Designing a minibinder against RaiA

The surface covered by the binder ran along the N-terminal strand of the bacterial ribosome-associated translation inhibitor RaiA, through the following loop and onto one face of a helix. It offered an exposed backbone edge, several arginines on the sheet, and glutamates on the loop and helix, with nonpolar side chains in between.

Target sequence: MQIYIRARHVEVTEVLHAQVERRLGFVLGRFGARIGRVVVRFSDTNGHRGGREKRCQIDVGLRPLGSVRSEDTDADLFVAVNGAAARVARAVARVLEREREKEGNHHARKAK

Starting binder, 87 residues: MSLEEFMDAAFERLGPREAEEALRAFARRHGIRERIAVIERREGEDGRPYYVLYYDGERHEFRSWRDASAFIREHDIDNYMVEYEYR

Backbone model:
């Protein structure tokens, strides 16, 4: 899988960069060749002082077509990354399961 | 077309050097003042990774992400993209 990290008005440290690689490999690796381009976007939201202010958005391209996107926000970029990664992995799983169910239902009808 | 949409399209079709050039031209055309870098992670002859950074029409090489990140901070680069393959 190819990973693109984009950062806007936010510094991505070496530790955070390594965590993105590790986390995405862990949560997306099981989907294998279905994972195409992955874009991770970090930004600093203009949030209120009582709330979260860092955003991590993850866009996963699927092969042969399709995509999913999820995001999370937190005062801590590491928490935002982990949350977004978990959410996008669940979104990928749901898309792939829906494809499998469509294929299964179509096949079952033909067999009957 | 937004800068974000243009960036996505550029990276689908262009290599890092050409993408930086296209992004710089797009920003100038549309009055966008953000400083933009494009970075490629490469494997060196010794098997160790290194980074090629394109910024403002110039090419820079770094032996580590730490050094590339320091360049980004030093030049107040507002927006950057790093391309690499994960195994």

In the starting design, the binder's fourth strand paired with the target's edge strand. Its first helix faced the target's arginines, and its third helix met the target's loop and helix. All structures and outcomes described here were computed, with each design judged at its predicted interface, and none was measured. Each trial was made on the best design so far, called the template, and compared with it.

The first trial put lysine in place of binder Arg73, a third-helix residue that formed a salt bridge with target Glu11. The mutation was expected to leave the complex about as strong as before, and it was not kept. Lysine retained the positive charge but only grazed the glutamate. A new hydrogen bond from binder Glu83 to target Gln2 may have offset the loss.

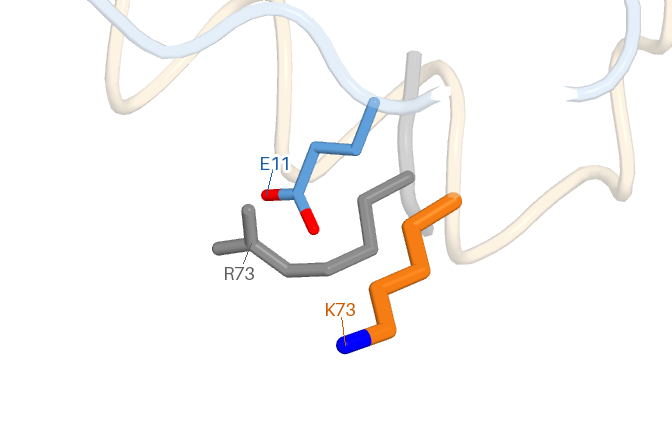
Lysine in place of binder Arg73 near target Glu11, with the old side chain gray, the new one orange and the target's residues blue. The close-ups each come from a single predicted structure, whose polar contacts are dashed; some don't hold up in repeat predictions, and the text doesn't count them.

The second trial put aspartate in place of binder Glu12, which had paired with target Arg37, and arginine in place of binder Met81, which had lain against target Tyr4 and Arg6. The predicted effect on binding was strongly unfavorable, and the template stood. The variant could not be placed reliably on the target, so its contacts were unknown. Repulsion between the new arginine and target Arg6 was plausible, but neither mutation was tested alone.

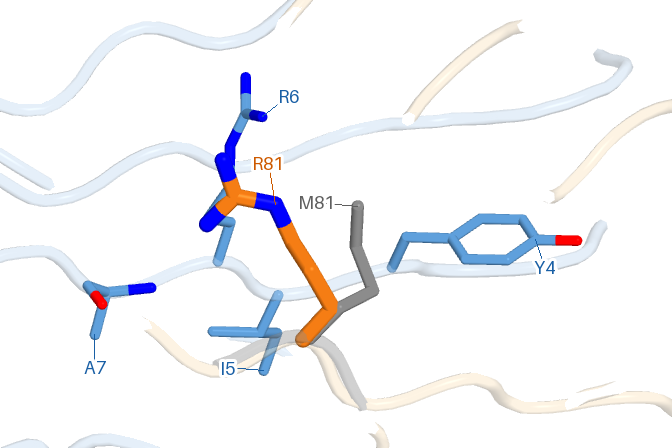
Arginine in place of binder Met81, laid onto the earlier design's pose beside target Tyr4, Ile5, Arg6 and Ala7.

The third trial put methionine in place of binder Glu4 and arginine in place of binder Glu12, the salt-bridge partners of target Arg6 and Arg37, respectively. The pair was a predicted loser for binding and was dropped. Methionine still touched target Arg6 but could not balance its charge, and the new arginine sat near the like-charged target Arg37. Either change could have spoiled the match to this basic patch.

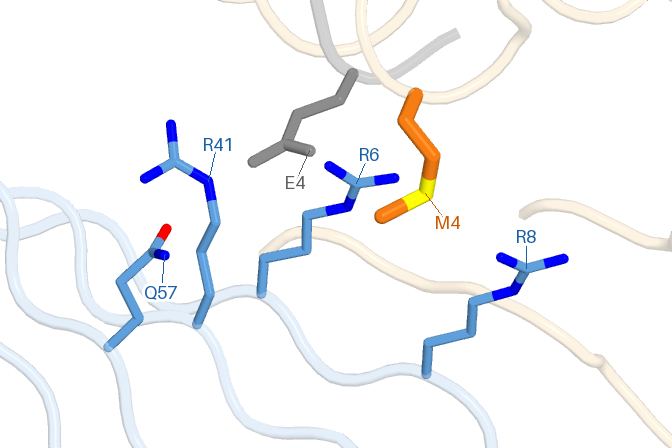
Methionine in place of binder Glu4, with target Arg6, Arg8, Arg41 and Gln57.

The fourth trial put phenylalanine in place of binder Met7, which rested on target Arg6, and leucine in place of binder Val82, which shared backbone hydrogen bonding with target Ile5. Under these mutations the modelled interface became much stronger, and both entered the template. Phenylalanine kept the arginine contact, while leucine kept the backbone pairing and also reached against target Ile5 and His17. The longer side chain probably filled space between the target's strand and helix, although this trial could not divide the credit.

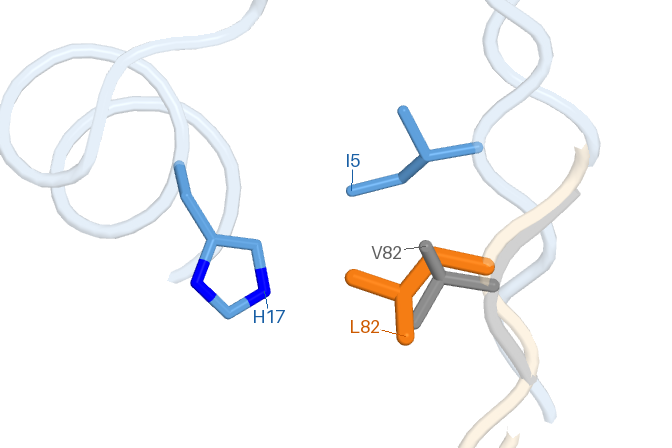
Leucine in place of binder Val82, with target Ile5 and His17.

The fifth trial put phenylalanine in place of binder Ser69, a third-helix residue that scarcely reached target Val12. The mutation was expected to strengthen the complex and was carried forward. The ring lay across target Glu11, Val12 and Thr13, and binder Tyr80 gained hydrogen bonds to target Arg6 and Val10. A broad nonpolar face apparently covered a stretch of loop that serine had left open.

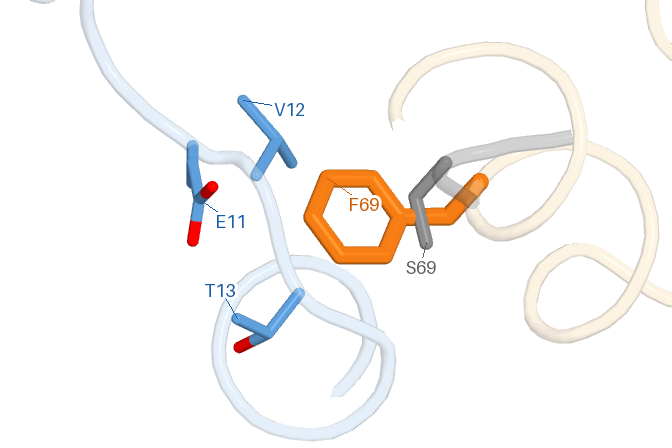
Phenylalanine in place of binder Ser69, with target Glu11, Val12 and Thr13.

The sixth trial put asparagine in place of binder Phe69, the ring now covering that loop. The predicted effect on binding was unfavorable, so phenylalanine stayed. Asparagine made a hydrogen bond to target Glu11, but the broad contact vanished, as did the bonds from binder Tyr80 to the backbone of target Val10 and Val12. The ring seemed to have helped its neighbors engage the loop as well.

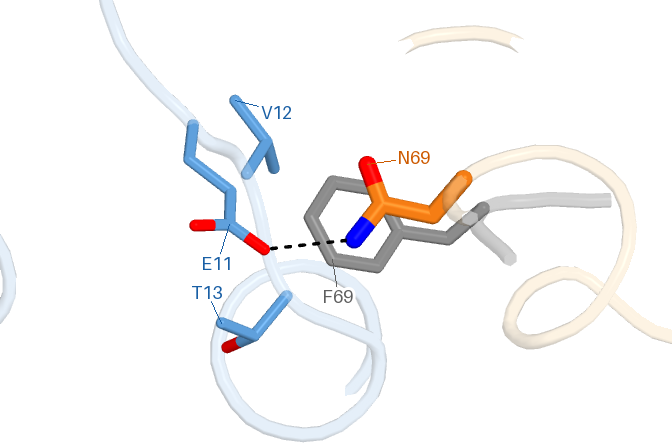
Asparagine in place of binder Phe69, with target Glu11, Val12 and Thr13.

The seventh trial put tyrosine in place of binder Arg73, the partner of target Glu11, and aspartate in place of binder Asn79, a fourth-strand residue that hydrogen-bonded to target Arg6 and touched target Arg8. This pair was a predicted loser by a wide margin and was discarded. Tyrosine found no lasting contact. Aspartate formed a salt bridge with target Arg6, but binder Glu4 and Glu34 lost theirs to target Arg6 and Arg8. Both the abandoned glutamate and competition for the arginines may have mattered.

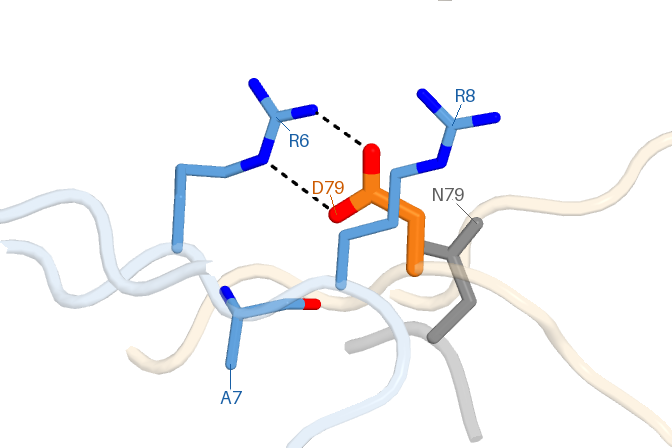
Aspartate in place of binder Asn79, with target Arg6, Ala7 and Arg8.

The eighth trial put aspartate in place of binder Phe69 and asparagine in place of binder Arg73, both of which had contacted target Glu11 in the loop. The modelled interface became much weaker, and neither mutation was kept. Asparagine offered a hydrogen bond where the salt bridge had been, while aspartate brought a negative charge up to the glutamate. Repulsion probably compounded the loss of the ring.

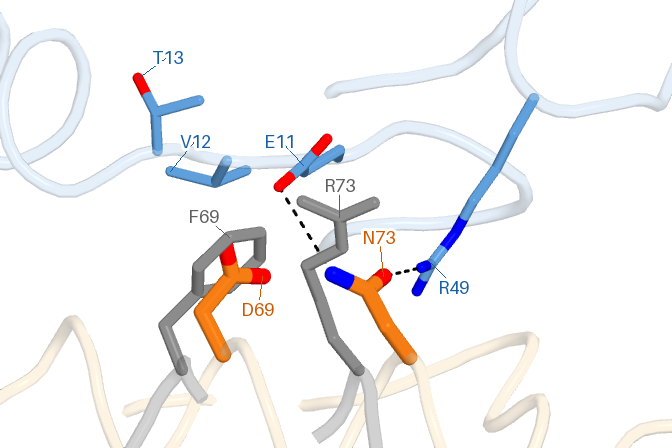
Aspartate and asparagine in place of binder Phe69 and Arg73, with target Glu11, Val12, Thr13 and Arg49.

The ninth trial put isoleucine in place of the loop-covering binder Phe69 and phenylalanine in place of binder Tyr80, which touched target Ala7 and Val12 and bonded to the loop backbone. Together they were expected to weaken the complex, and the template held. Isoleucine reached only target Val12. Phenylalanine preserved the strand pairing and ring contacts but, lacking a hydroxyl, lost the bonds to the loop. Either loss could have been responsible.

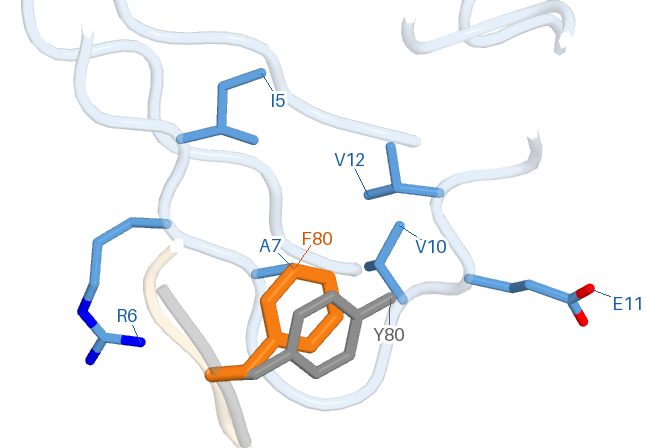
Phenylalanine in place of binder Tyr80, with target residues including Ala7, Val10 and Val12.

The tenth trial put arginine in place of binder Ala9, a first-helix residue with no consistent target contact. The predicted effect on binding was roughly null, and alanine remained. Arginine found no partner either, suggesting that this position lay outside the interface.

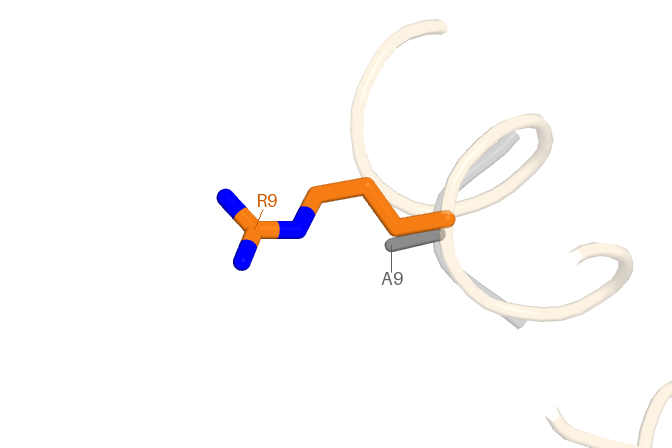
Arginine in place of binder Ala9, with no target residue near enough to draw.

The eleventh trial put asparagine in place of binder Glu85, a fourth-strand residue that hydrogen-bonded to the backbone of target Met1. The mutation was a heavy loser in predicted binding and was rejected. Asparagine made no stable contact, and distant interactions also disappeared, including the salt bridge from binder Glu4 to target Arg8. The glutamate may have anchored the end of the paired strands.

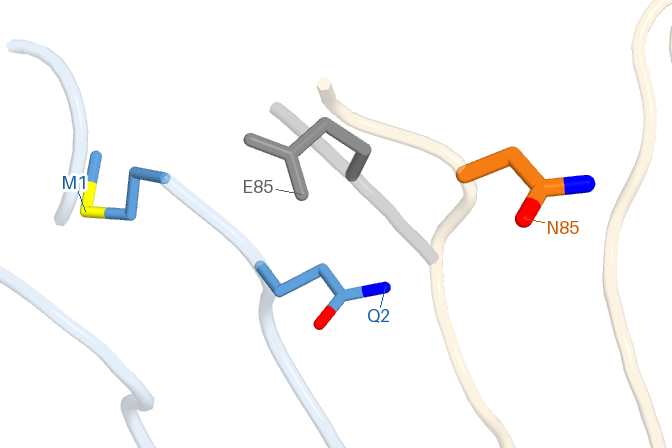
Asparagine in place of binder Glu85, with target Met1 and Gln2.

The twelfth trial put serine in place of binder Tyr84, which leaned from the fourth strand onto target Ile3 and His17. Under this mutation the modelled interface became weaker, so tyrosine stayed. Serine maintained the backbone pairing with target Ile3 and added a hydrogen bond to target Glu21, but this apparently could not replace the surface that the ring had buried.

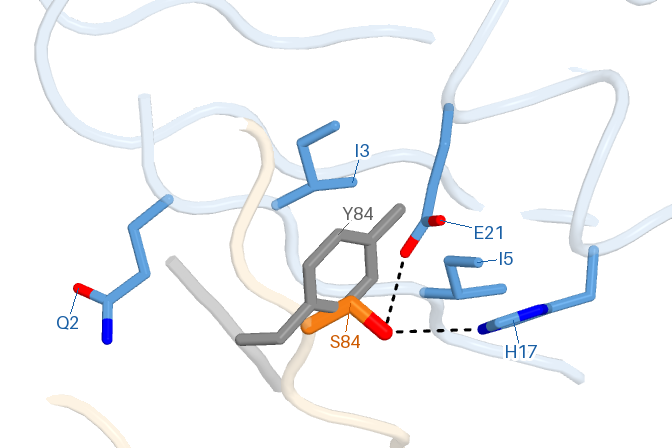
Serine in place of binder Tyr84, with target Gln2, Ile3, Ile5, His17 and Glu21.

The thirteenth trial put glutamate in place of binder Asn79, which contacted target Arg6 and Arg8. The mutation was expected to weaken the complex greatly and was not adopted. Glutamate formed salt bridges with both arginines, yet binder Glu4 lost its bridge to target Arg8 and binder Glu34 its hydrogen bond to target His9. Like aspartate at this position, it seemed to displace existing partners from a patch already well supplied with acids.

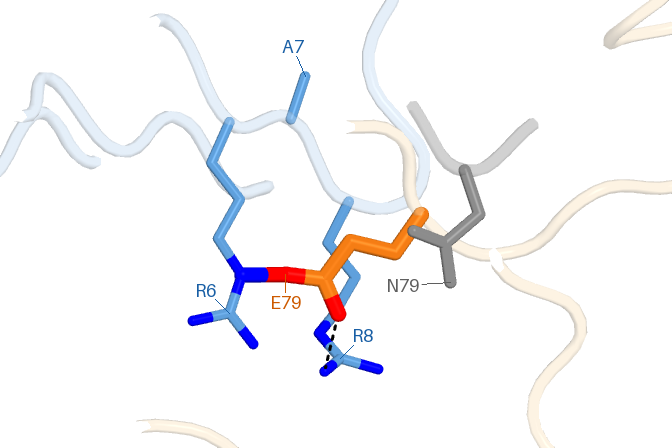
Glutamate in place of binder Asn79, with target Arg6, Ala7 and Arg8.

The fourteenth trial put serine in place of binder Glu85, the hydrogen-bond partner of target Met1. The predicted effect on binding was strongly unfavorable, and glutamate was retained. Serine bonded to target Gln2 instead, while binder Trp65 and Phe69 lost contact with target Val12. As with asparagine, releasing the end of the strand may have shifted the binder's seating.

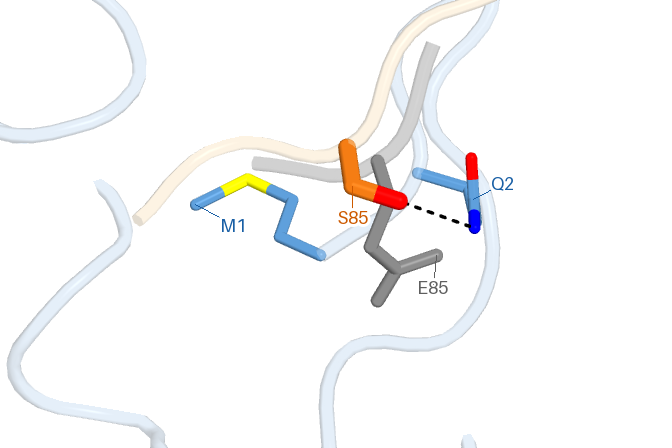
Serine in place of binder Glu85, with target Met1 and Gln2.

The fifteenth trial put valine back in place of binder Leu82, which nestled against target Ile5 and His17. The reversal was a predicted loser by a large margin, and leucine stayed. Valine kept the backbone pairing but lost the side-chain contacts. Because binder Phe7 was still present, this comparison showed that leucine mattered in its own right, presumably through its longer reach.

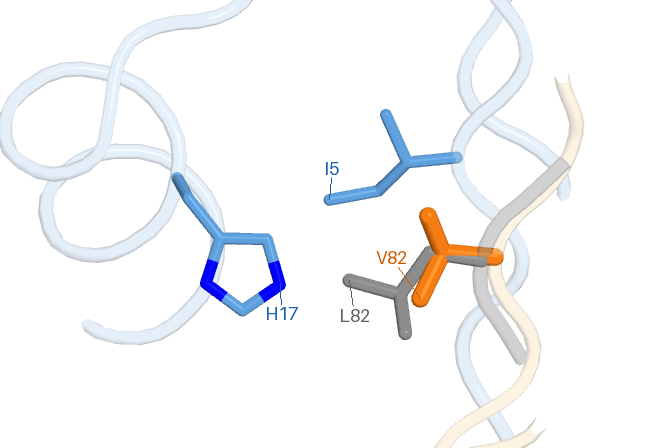
Valine in place of binder Leu82, with target Ile5 and His17.

The sixteenth trial put tyrosine in place of binder Phe69, which spanned target Glu11, Val12 and Thr13. The modelled interface became much weaker, and the template was unchanged. Tyrosine touched only target Glu11, and binder Trp65 drew away from target Val12. An aromatic ring alone seemed insufficient, perhaps because the added hydroxyl could not be accommodated with the ring in its former position.

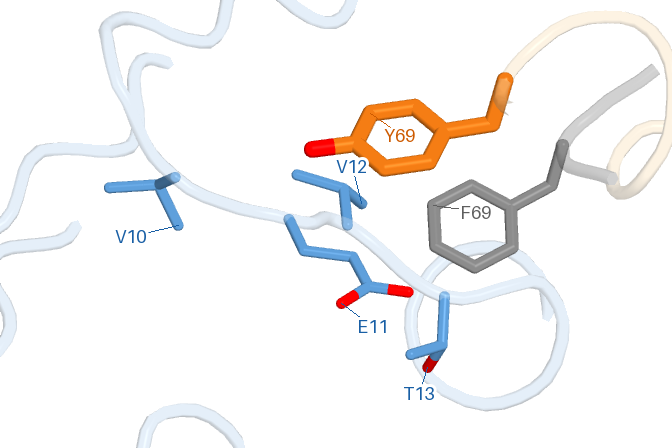
Tyrosine in place of binder Phe69, with target Val10, Glu11, Val12 and Thr13.

The seventeenth trial put valine in place of binder Phe11, a first-helix residue that touched target Tyr4. The mutation was expected to strengthen the complex, and it joined the template. Valine had no persistent target contact, so its own interactions did not explain the gain. Elsewhere, binder Asp8 formed a salt bridge with target Arg6, while binder Asn79 and Tyr80 lost hydrogen bonds to that arginine. The smaller side chain may have let the helix settle differently.

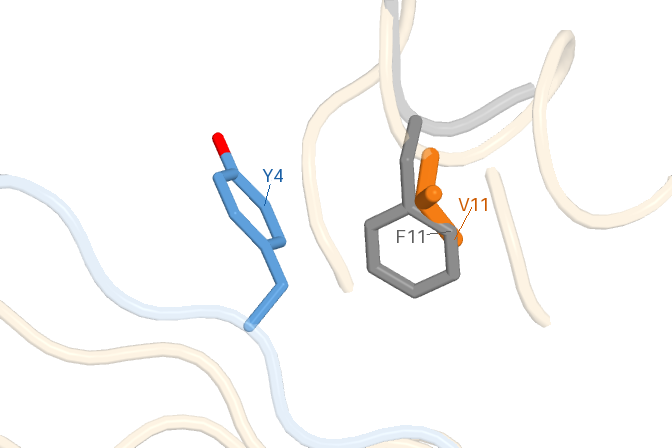
Valine in place of binder Phe11, with target Tyr4.

The eighteenth trial put methionine in place of binder Glu83, a fourth-strand residue lying against target Tyr4. The predicted effect on binding was strongly unfavorable, and the mutation was dropped. Methionine touched the same tyrosine, so the local contacts gave no clear reason. Farther away, binder Tyr51 lost a hydrogen bond to target His17 and binder Trp65 lost contact with target Val12, hinting at a wider shift.

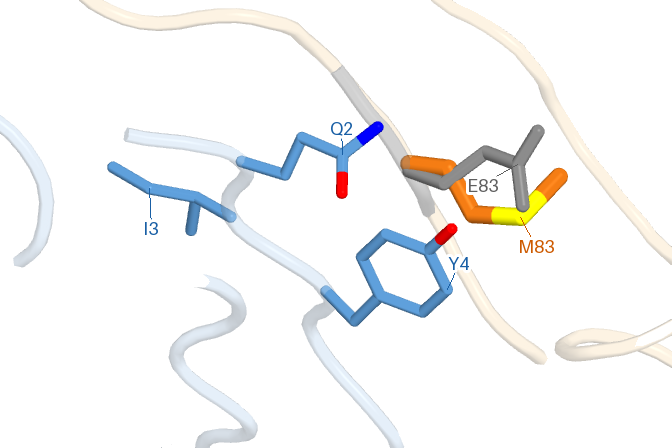
Methionine in place of binder Glu83, with target Gln2, Ile3 and Tyr4.

The best design overall came from the seventeenth trial and was predicted to bind far better than the start. Its new residues were Phe7, Val11, Phe69 and Leu82.

Final binder: MSLEEFFDAAVERLGPREAEEALRAFARRHGIRERIAVIERREGEDGRPYYVLYYDGERHEFRSWRDAFAFIREHDIDNYMLEYEYR

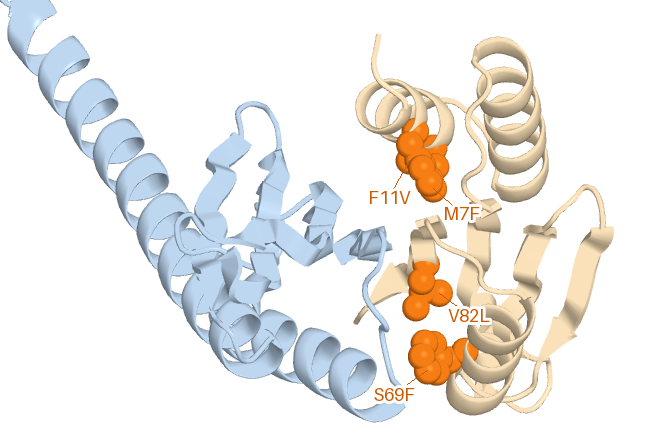
The whole final complex, with the target pale blue, the binder pale orange and the side chains that differ from the start as orange spheres.

The predictions favored a binder whose strand paired with the RaiA edge through positions 78, 80, 82, 84 and 86, with side chains large enough to reach the adjoining loop and helix. On the binder, that meant leucine at 82, a ring at 84, and probably tyrosine at 80 for its bonds to the loop backbone. Phenylalanine at 69 covered the loop best among the residues tried, alongside binder Trp65. The predictions also favored keeping glutamate at binder positions 83 and 85, keeping the first helix acidic opposite the target's arginines, and using valine over phenylalanine at 11. The separate value of binder Phe7 remained unknown. They disfavored shortening the binder's side chains at 82 or 84, placing a polar group at 69, and adding an acid at 79, even though it made new salt bridges. Variants that brought like charges up to target Glu11 or Arg37 also fared poorly, though each carried another mutation.